Biochemist: What stands out on this target is a tryptophan, the only one in the site, on a helix lined with charged residues. The target is an integral membrane protein from Gracilibacillus, perhaps only one domain of it, and the binder is a nanobody.
Target sequence: MQINQFIKQNREDWERLETLITQLQKKKSYAVIEEFQHTYQKVARQLSYSQTYFPNDNVTNYLNEIVAKAHNVLYQSQQSSWKQAYHSFQLNL
Starting nanobody: DVQLQASGGGSVQAGGSLRLSCVASQNLFNALSTGWYRQVPGSQRERVALILSRVTFYAGSVEGRFTISRDNAKNSIYLQMNNLKPEDSAVYYCRAFSSNIYWGQGTQVTVSS

Structural biologist: Every structure and every binding effect we discuss is computed, not measured, so real binding remains unknown. Numbering is sequential along each chain. That tryptophan is the target's Trp14. In the starting model, the binder's Leu52 in CDR2 packs against it and the target's Tyr62. Around them lie basic Lys8 and Arg11 and acidic Glu15 and Glu18, all on the target.

Biochemist: First trial, on the starting design: evaluate the effect on affinity of two swaps together, Phe57 to Leu in CDR2 and Arg95 to Lys in CDR3.

Structural biologist: Predicted affinity decreases, so the start remains the current lead. Phe57 had packed on the target's Ile7, Lys8 and Arg11, and Arg95 had formed a salt bridge with its Glu18. The model finds no reliable placement for the pair, so the contacts can't say which swap hurts. Leucine is smaller and not aromatic, while lysine at least keeps the positive charge.

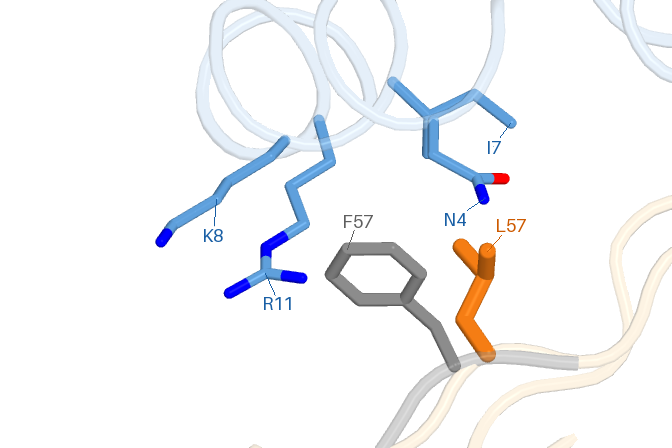
Phe57 to Leu, with the old side chain gray, the new one orange, and target residues Asn4, Ile7, Lys8 and Arg11 blue. In every panel, a dashed line is a polar contact in that particular model; the text goes by what most predictions agree on, which may be fewer bonds.

Biochemist: Next trial: Val55 to Tyr in CDR2 with Asn100 to His in CDR3. Does the pair reduce affinity for the target?

Structural biologist: No, affinity is predicted to increase, and both swaps carry forward into the current lead. Val55 touched only the target's Asn58. Tyr55 packs on the target's Ile7 and Asp57 and hydrogen-bonds to that Asp57. His100 stays against Thr22, as Asn100 did. Tyrosine's ring and hydroxyl probably help, though this trial can't separate the two swaps.

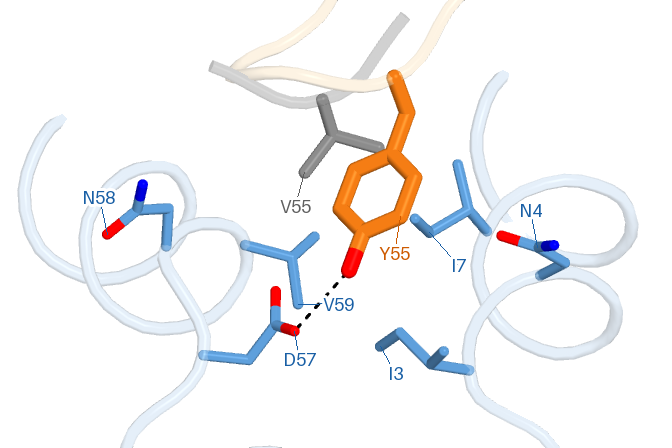
Val55 to Tyr, with target residues Ile3, Asn4, Ile7, Asp57, Asn58 and Val59.

Biochemist: Give me a call on Tyr55 to Leu: keep, cut, or indifferent?

Structural biologist: Cut; predicted binding worsens greatly, and Tyr55 stays. No dependable pose emerges with leucine, so its contacts can't be read. Leucine is greasy enough for Ile7 but has no hydroxyl to hydrogen-bond with the target's Asp57, which may be part of the loss.

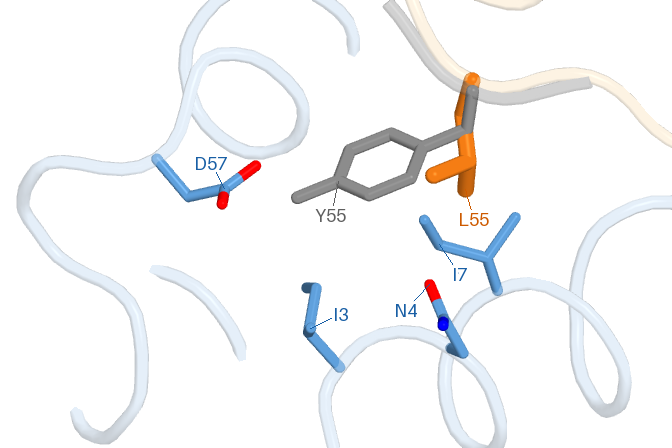
Tyr55 to Leu, laid onto the earlier design's pose, with target residues Ile3, Asn4, Ile7 and Asp57.

Biochemist: Evaluate the effect of Arg95 to Gln, in CDR3, on affinity.

Structural biologist: Affinity decreases sharply in the prediction, so the current lead keeps Arg95. That arginine makes a salt bridge with the target's Glu18. Glutamine is polar but uncharged, so it can't replace the bridge, a likely reason for the drop. Again, the model settles on no trustworthy pose.

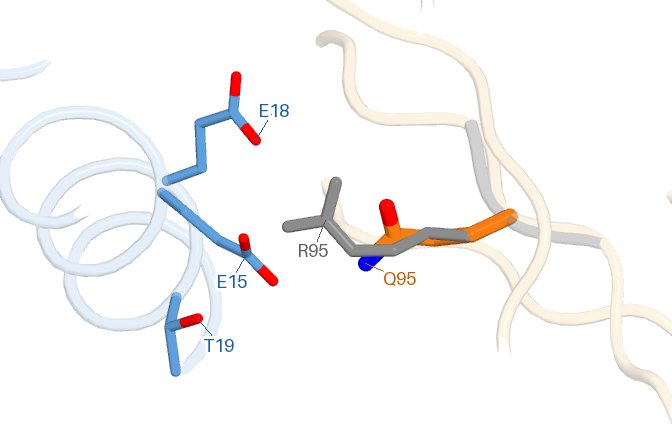
Arg95 to Gln, laid onto the earlier design's pose, with target residues Glu15, Glu18 and Thr19.

Biochemist: Does Phe57 to Asp, in CDR2, reduce the binder's affinity?

Structural biologist: No, the modelled affinity increases, and Asp57 joins the current lead. Phe57 packed on the target's Ile7 and Arg11. The binder's Asp57 gives up Ile7 but forms salt bridges with the target's Lys8 and Arg11. Opposite charges probably suit this basic patch better than a ring does. Nearby, Ser53 also gains a hydrogen bond to the backbone of the target's Asn58.

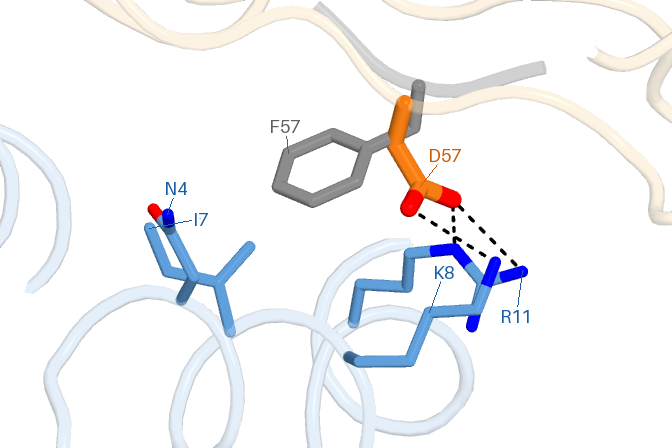
Phe57 to Asp, with target residues Asn4, Ile7, Lys8 and Arg11.

Biochemist: Arg54 to Met in CDR2, along with Ile101 to Val in CDR3: keep, cut, or indifferent?

Structural biologist: Indifferent; predicted binding is about flat, and neither swap is carried forward. Arg54 had a salt bridge with the target's Asp57, whereas Met54 packs on Asn58 instead. Val101 still packs on Glu18 but no longer on Thr19 or Thr22, though its backbone hydrogen bond to Thr22 survives. Perhaps these are modest losses, or one swap offsets the other.

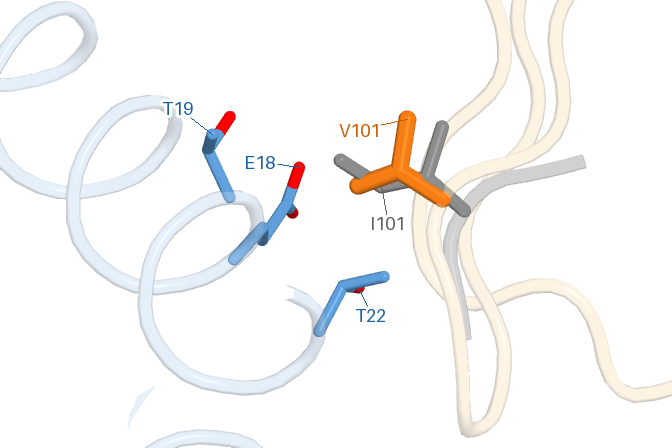
Ile101 to Val, with target residues Glu18, Thr19 and Thr22.

Biochemist: Evaluate Leu32 to Met, in CDR1, together with the binder's Asp57 to Gln.

Structural biologist: Affinity is predicted to decrease, so the current lead stands. Met32 keeps Leu32's contacts with the target's Tyr62, Glu65 and Lys69 and adds Ile66. Gln57 hydrogen-bonds to Arg11 and packs on Ile7, but both salt bridges are gone, as is Ser53's hydrogen bond to Asn58. The missing negative charge is the likelier culprit, though the swaps came together.

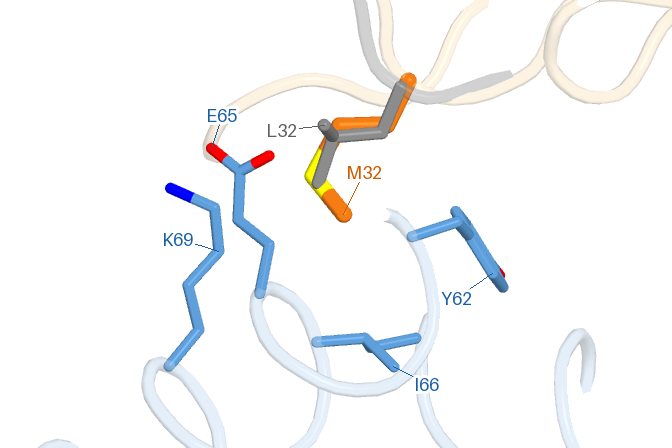
Leu32 to Met, with target residues Tyr62, Glu65, Ile66 and Lys69.

Biochemist: Do Arg95 to Lys and Phe97 to Trp, both in CDR3, reduce affinity?

Structural biologist: Yes, affinity seems to decrease in the prediction, and both are dropped. Lys95 retains the salt bridge with the target's Glu18. Trp97 still packs on Glu18 and Ile21 and gains a hydrogen bond to Glu65, but loses Lys69. Around them, Leu32 gives up Glu65 and Lys69. The bulkier tryptophan may disturb its neighbours, but the pair can't be untangled.

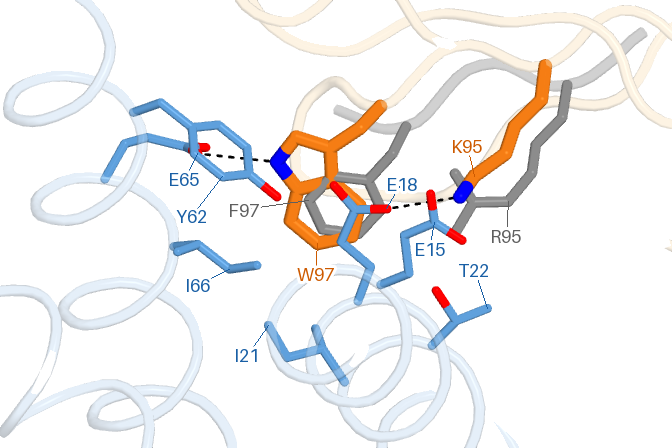
Phe97 to Trp and Arg95 to Lys, with target residues Glu15, Glu18, Ile21, Thr22, Tyr62, Glu65 and Ile66.

Biochemist: Your call on two CDR2 swaps, Ser53 to Ala and Tyr55 to Phe?

Structural biologist: Cut; binding is predicted to worsen, and the current lead is unchanged. Ala53 still packs on the target's Asn58 but loses the hydrogen bond to its backbone. Phe55 still packs on Ile3, Ile7 and Asp57 but loses the hydrogen bond to Asp57. Since each swap removes a hydroxyl, the lost polar contacts probably matter, in shares we can't assign.

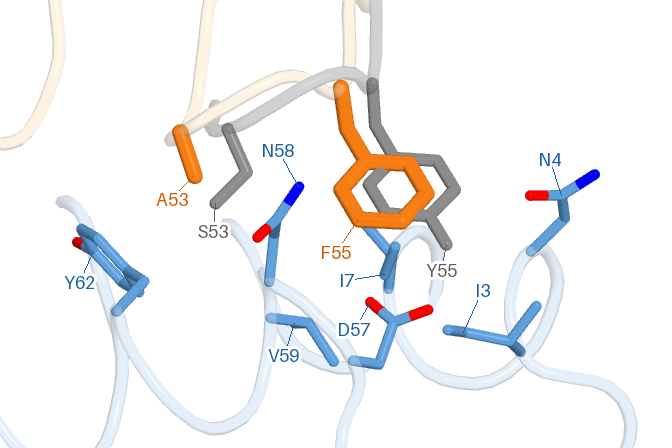
Tyr55 to Phe and Ser53 to Ala, with target residues Ile3, Asn4, Ile7, Asp57, Asn58, Val59 and Tyr62.

Biochemist: Evaluate the effect of His100 to Asn, back to the starting residue in CDR3.

Structural biologist: No discernible effect on predicted affinity; the current lead keeps His100. Both side chains pack on the target's Thr22 and hydrogen-bond to Gln25, and only histidine also packs on Gln25. Two neutral polar groups seem to do much the same job here. That hints that Tyr55 brought most of the gain when it arrived with His100.

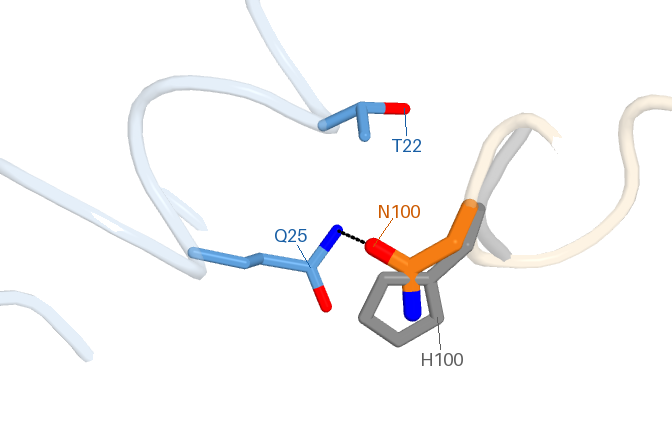
His100 to Asn, with target residues Thr22 and Gln25.

Biochemist: Does Leu52 to Val, paired with Tyr58 to Phe, both in CDR2, weaken binding?

Structural biologist: No, affinity seems about steady in the prediction, and neither swap is adopted. Val52 still packs on the target's Trp14 and Tyr62. Tyr58 only grazed Lys8, and Phe58 has no lasting contact. Ser53's hydrogen bond to Asn58 disappears, without a visible penalty overall.

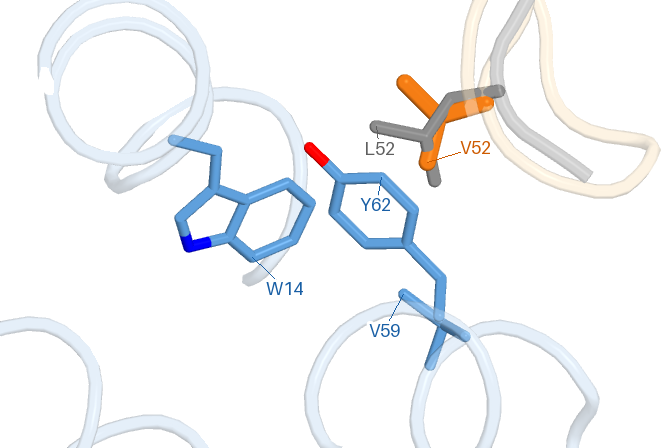
Leu52 to Val, with target residues Trp14, Val59 and Tyr62.

Biochemist: Ser33 to Thr in CDR1 plus His100 to Arg in CDR3: keep, cut, or indifferent?

Structural biologist: Keep; predicted binding improves, and both swaps enter the current lead. Thr33 retains the hydrogen bond to the target's Glu18 and also packs on Tyr62, perhaps thanks to its extra methyl. Arg100 still packs on Thr22 but loses Gln25 and sits near Lys26, a like charge. Some contacts elsewhere are lost too, so the contacts don't fully explain the gain, nor do they divide it.

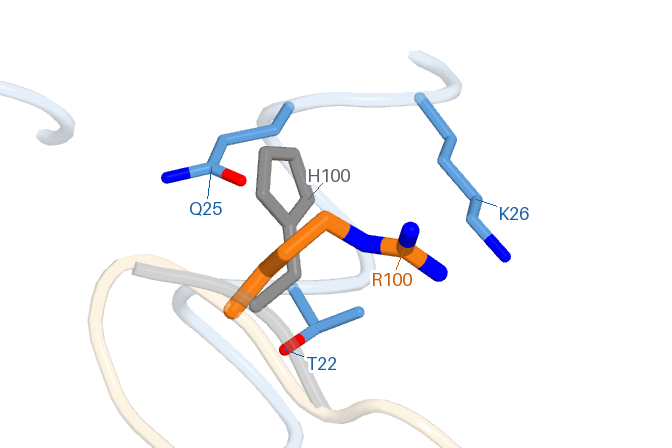
His100 to Arg, with target residues Thr22, Gln25 and Lys26.

Biochemist: Evaluate Leu32 to Glu in CDR1 with Phe97 to His in CDR3.

Structural biologist: Affinity falls steeply in the prediction, and the current lead holds. Leu32 packs on the target's Tyr62, Glu65 and Lys69, and Phe97 on Glu18, Ile21 and Lys69. Both swaps replace greasy side chains with polar ones, which probably costs packing. There is no reliable pose to show how much each contributes.

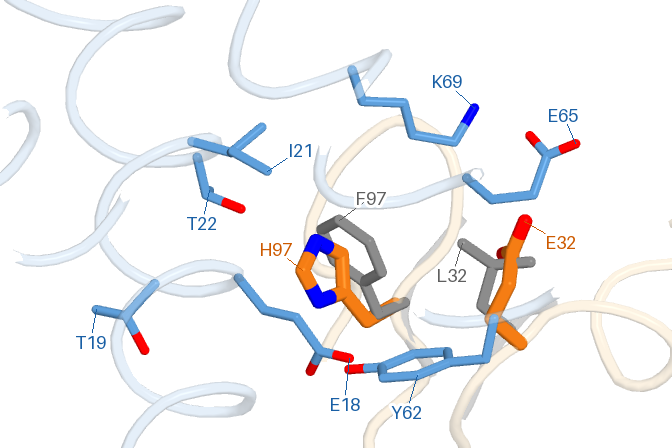
Phe97 to His and Leu32 to Glu, laid onto the earlier design's pose, with target residues Glu18, Thr19, Ile21, Thr22, Tyr62, Glu65 and Lys69.

Biochemist: Does Leu52 to Val, now on its own, reduce affinity?

Structural biologist: Yes, affinity is predicted to decrease, so Leu52 stays. Val52 packs on the same target residues, Trp14 and Tyr62, so the contact list doesn't explain the loss. Valine's smaller size may fill the space less well. Paired with Phe58 on an earlier lead, this swap looked neutral, so its cost may depend on context.

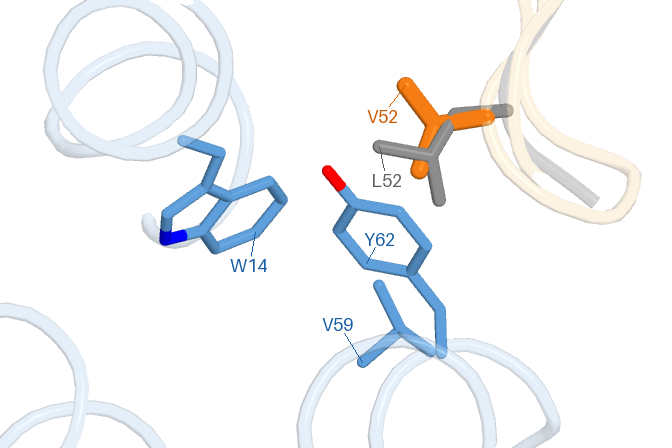
Leu52 to Val on the current lead, with target residues Trp14, Val59 and Tyr62.

Biochemist: Call on Leu52 to Val with Ile101 to Glu, the latter in CDR3?

Structural biologist: Cut; binding worsens greatly in the prediction. Val52 alone cost less on this same lead, so much of the extra damage points to Glu101. It hydrogen-bonds to the target's Thr19 and keeps the backbone hydrogen bond to Thr22, but no longer packs on Glu18. Placing an acid near that acid is a plausible problem.

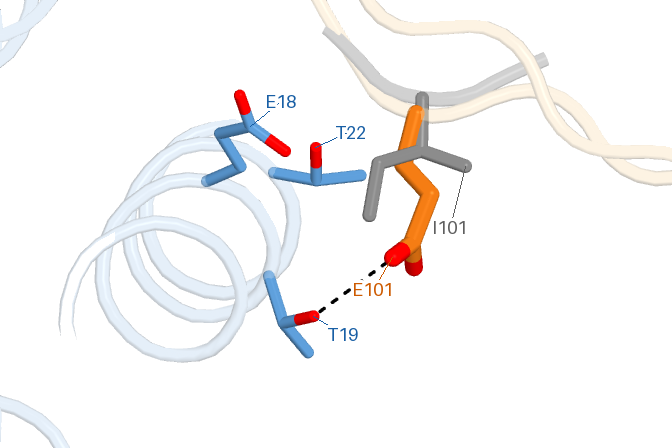
Ile101 to Glu, with target residues Glu18, Thr19 and Thr22.

Biochemist: Evaluate Tyr55 to Met in CDR2 with Arg95 to Tyr in CDR3.

Structural biologist: Predicted affinity drops heavily, and the current lead is unchanged. Methionine can't supply Tyr55's hydrogen bond to the target's Asp57, and tyrosine lacks the positive charge that Arg95 offers Glu18. Either loss could matter, but without a dependable pose their shares stay unknown.

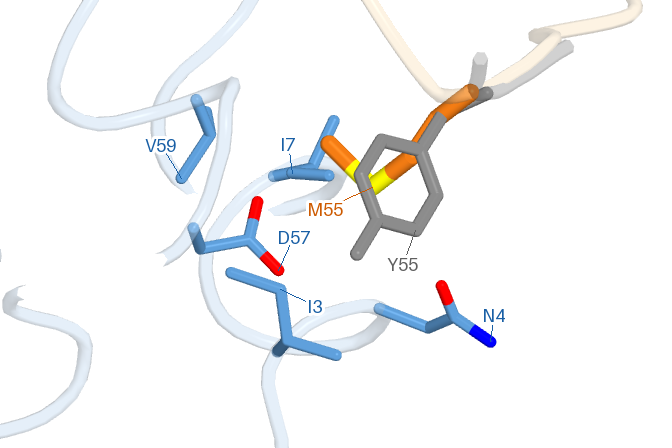
Tyr55 to Met, laid onto the earlier design's pose, with target residues Ile3, Asn4, Ile7, Asp57 and Val59.

Biochemist: Does Phe97 to Lys, in CDR3, reduce affinity?

Structural biologist: Yes, by a wide margin in the prediction, so Phe97 remains. It packs on the target's Glu18, Ile21 and Lys69. Lysine swaps the ring for a positive charge, which probably sits poorly beside Ile21 and Lys69. The model offers no firm pose for it.

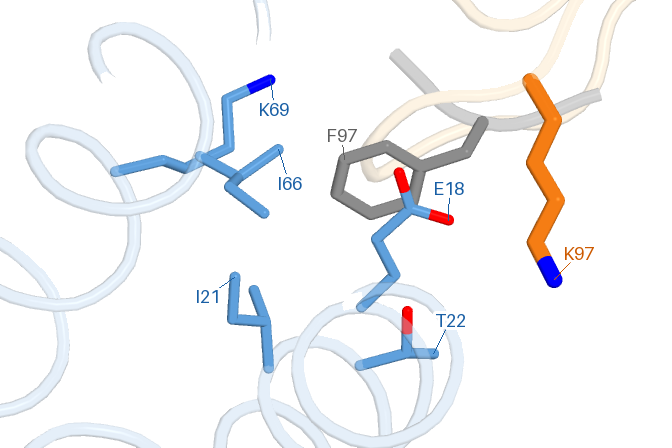
Phe97 to Lys, with target residues Glu18, Ile21, Thr22, Ile66 and Lys69.

Biochemist: And Thr33 to Asp, in CDR1: keep, cut, or indifferent?

Structural biologist: Cut; predicted binding worsens greatly. Thr33 hydrogen-bonds to the target's Glu18 and packs on Tyr62. Asp33 loses both and leaves two negative charges close together, a likely source of the penalty. Arg47 in the framework also loses its salt bridge with the target's Glu12.

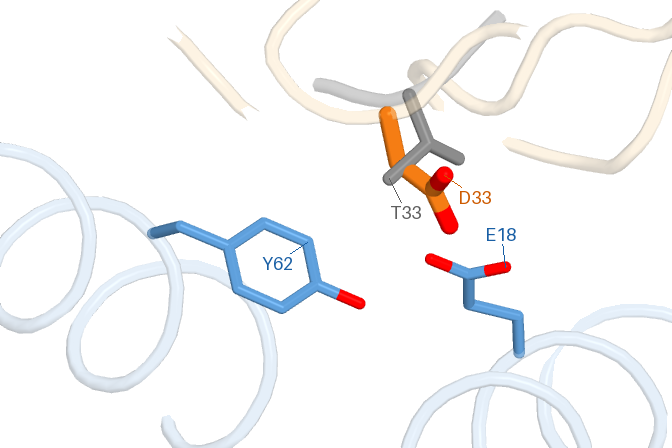
Thr33 to Asp, with target residues Glu18 and Tyr62.

Biochemist: So which design finishes as the overall best?

Structural biologist: The one carrying Thr33, Tyr55, Asp57 and Arg100, predicted to bind far better than the start.
Final nanobody: DVQLQASGGGSVQAGGSLRLSCVASQNLFNALTTGWYRQVPGSQRERVALILSRYTDYAGSVEGRFTISRDNAKNSIYLQMNNLKPEDSAVYYCRAFSSRIYWGQGTQVTVSS

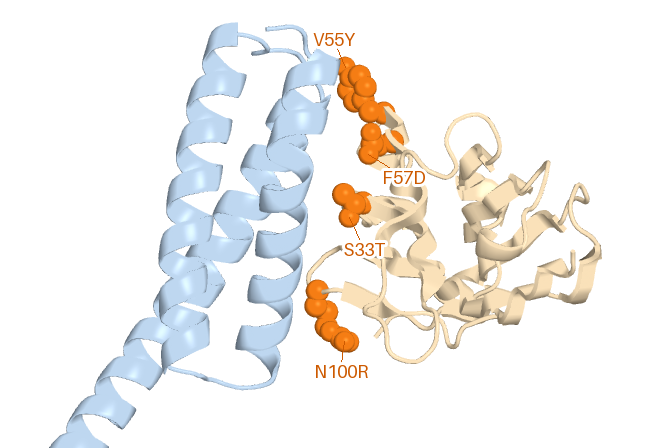
The whole final complex, target pale blue and binder pale orange, with side chains that differ from the start as orange spheres.

Biochemist: What does this target want from a binder?

Structural biologist: The predictions favor matching its charges and filling its greasy spots. Position 95 wants arginine facing the target's Glu18; glutamine fails clearly, while lysine was tried only in losing pairs. Position 57 favors an acid facing Lys8 and Arg11. Position 55 favors tyrosine, for both its ring and its hydroxyl.

Biochemist: And the greasy positions?

Structural biologist: Phe97 looks hard to replace: lysine fails alone, and histidine and tryptophan sit in losing pairs. Leu52 suits Trp14 and Tyr62, with valine neutral or worse. Leu32 seems best kept nonpolar, though its swaps never came alone. Position 101 tolerates valine, at least beside Met54, but probably not glutamate.

Biochemist: Where is there freedom, and what should be avoided?

Structural biologist: Position 100 takes asparagine or histidine about equally; arginine arrived with Thr33, so its own merit is unproven. Position 33 favors a small, neutral hydroxyl residue. Above all, avoid putting acids beside Glu18, or removing the charges that pair with the target's own.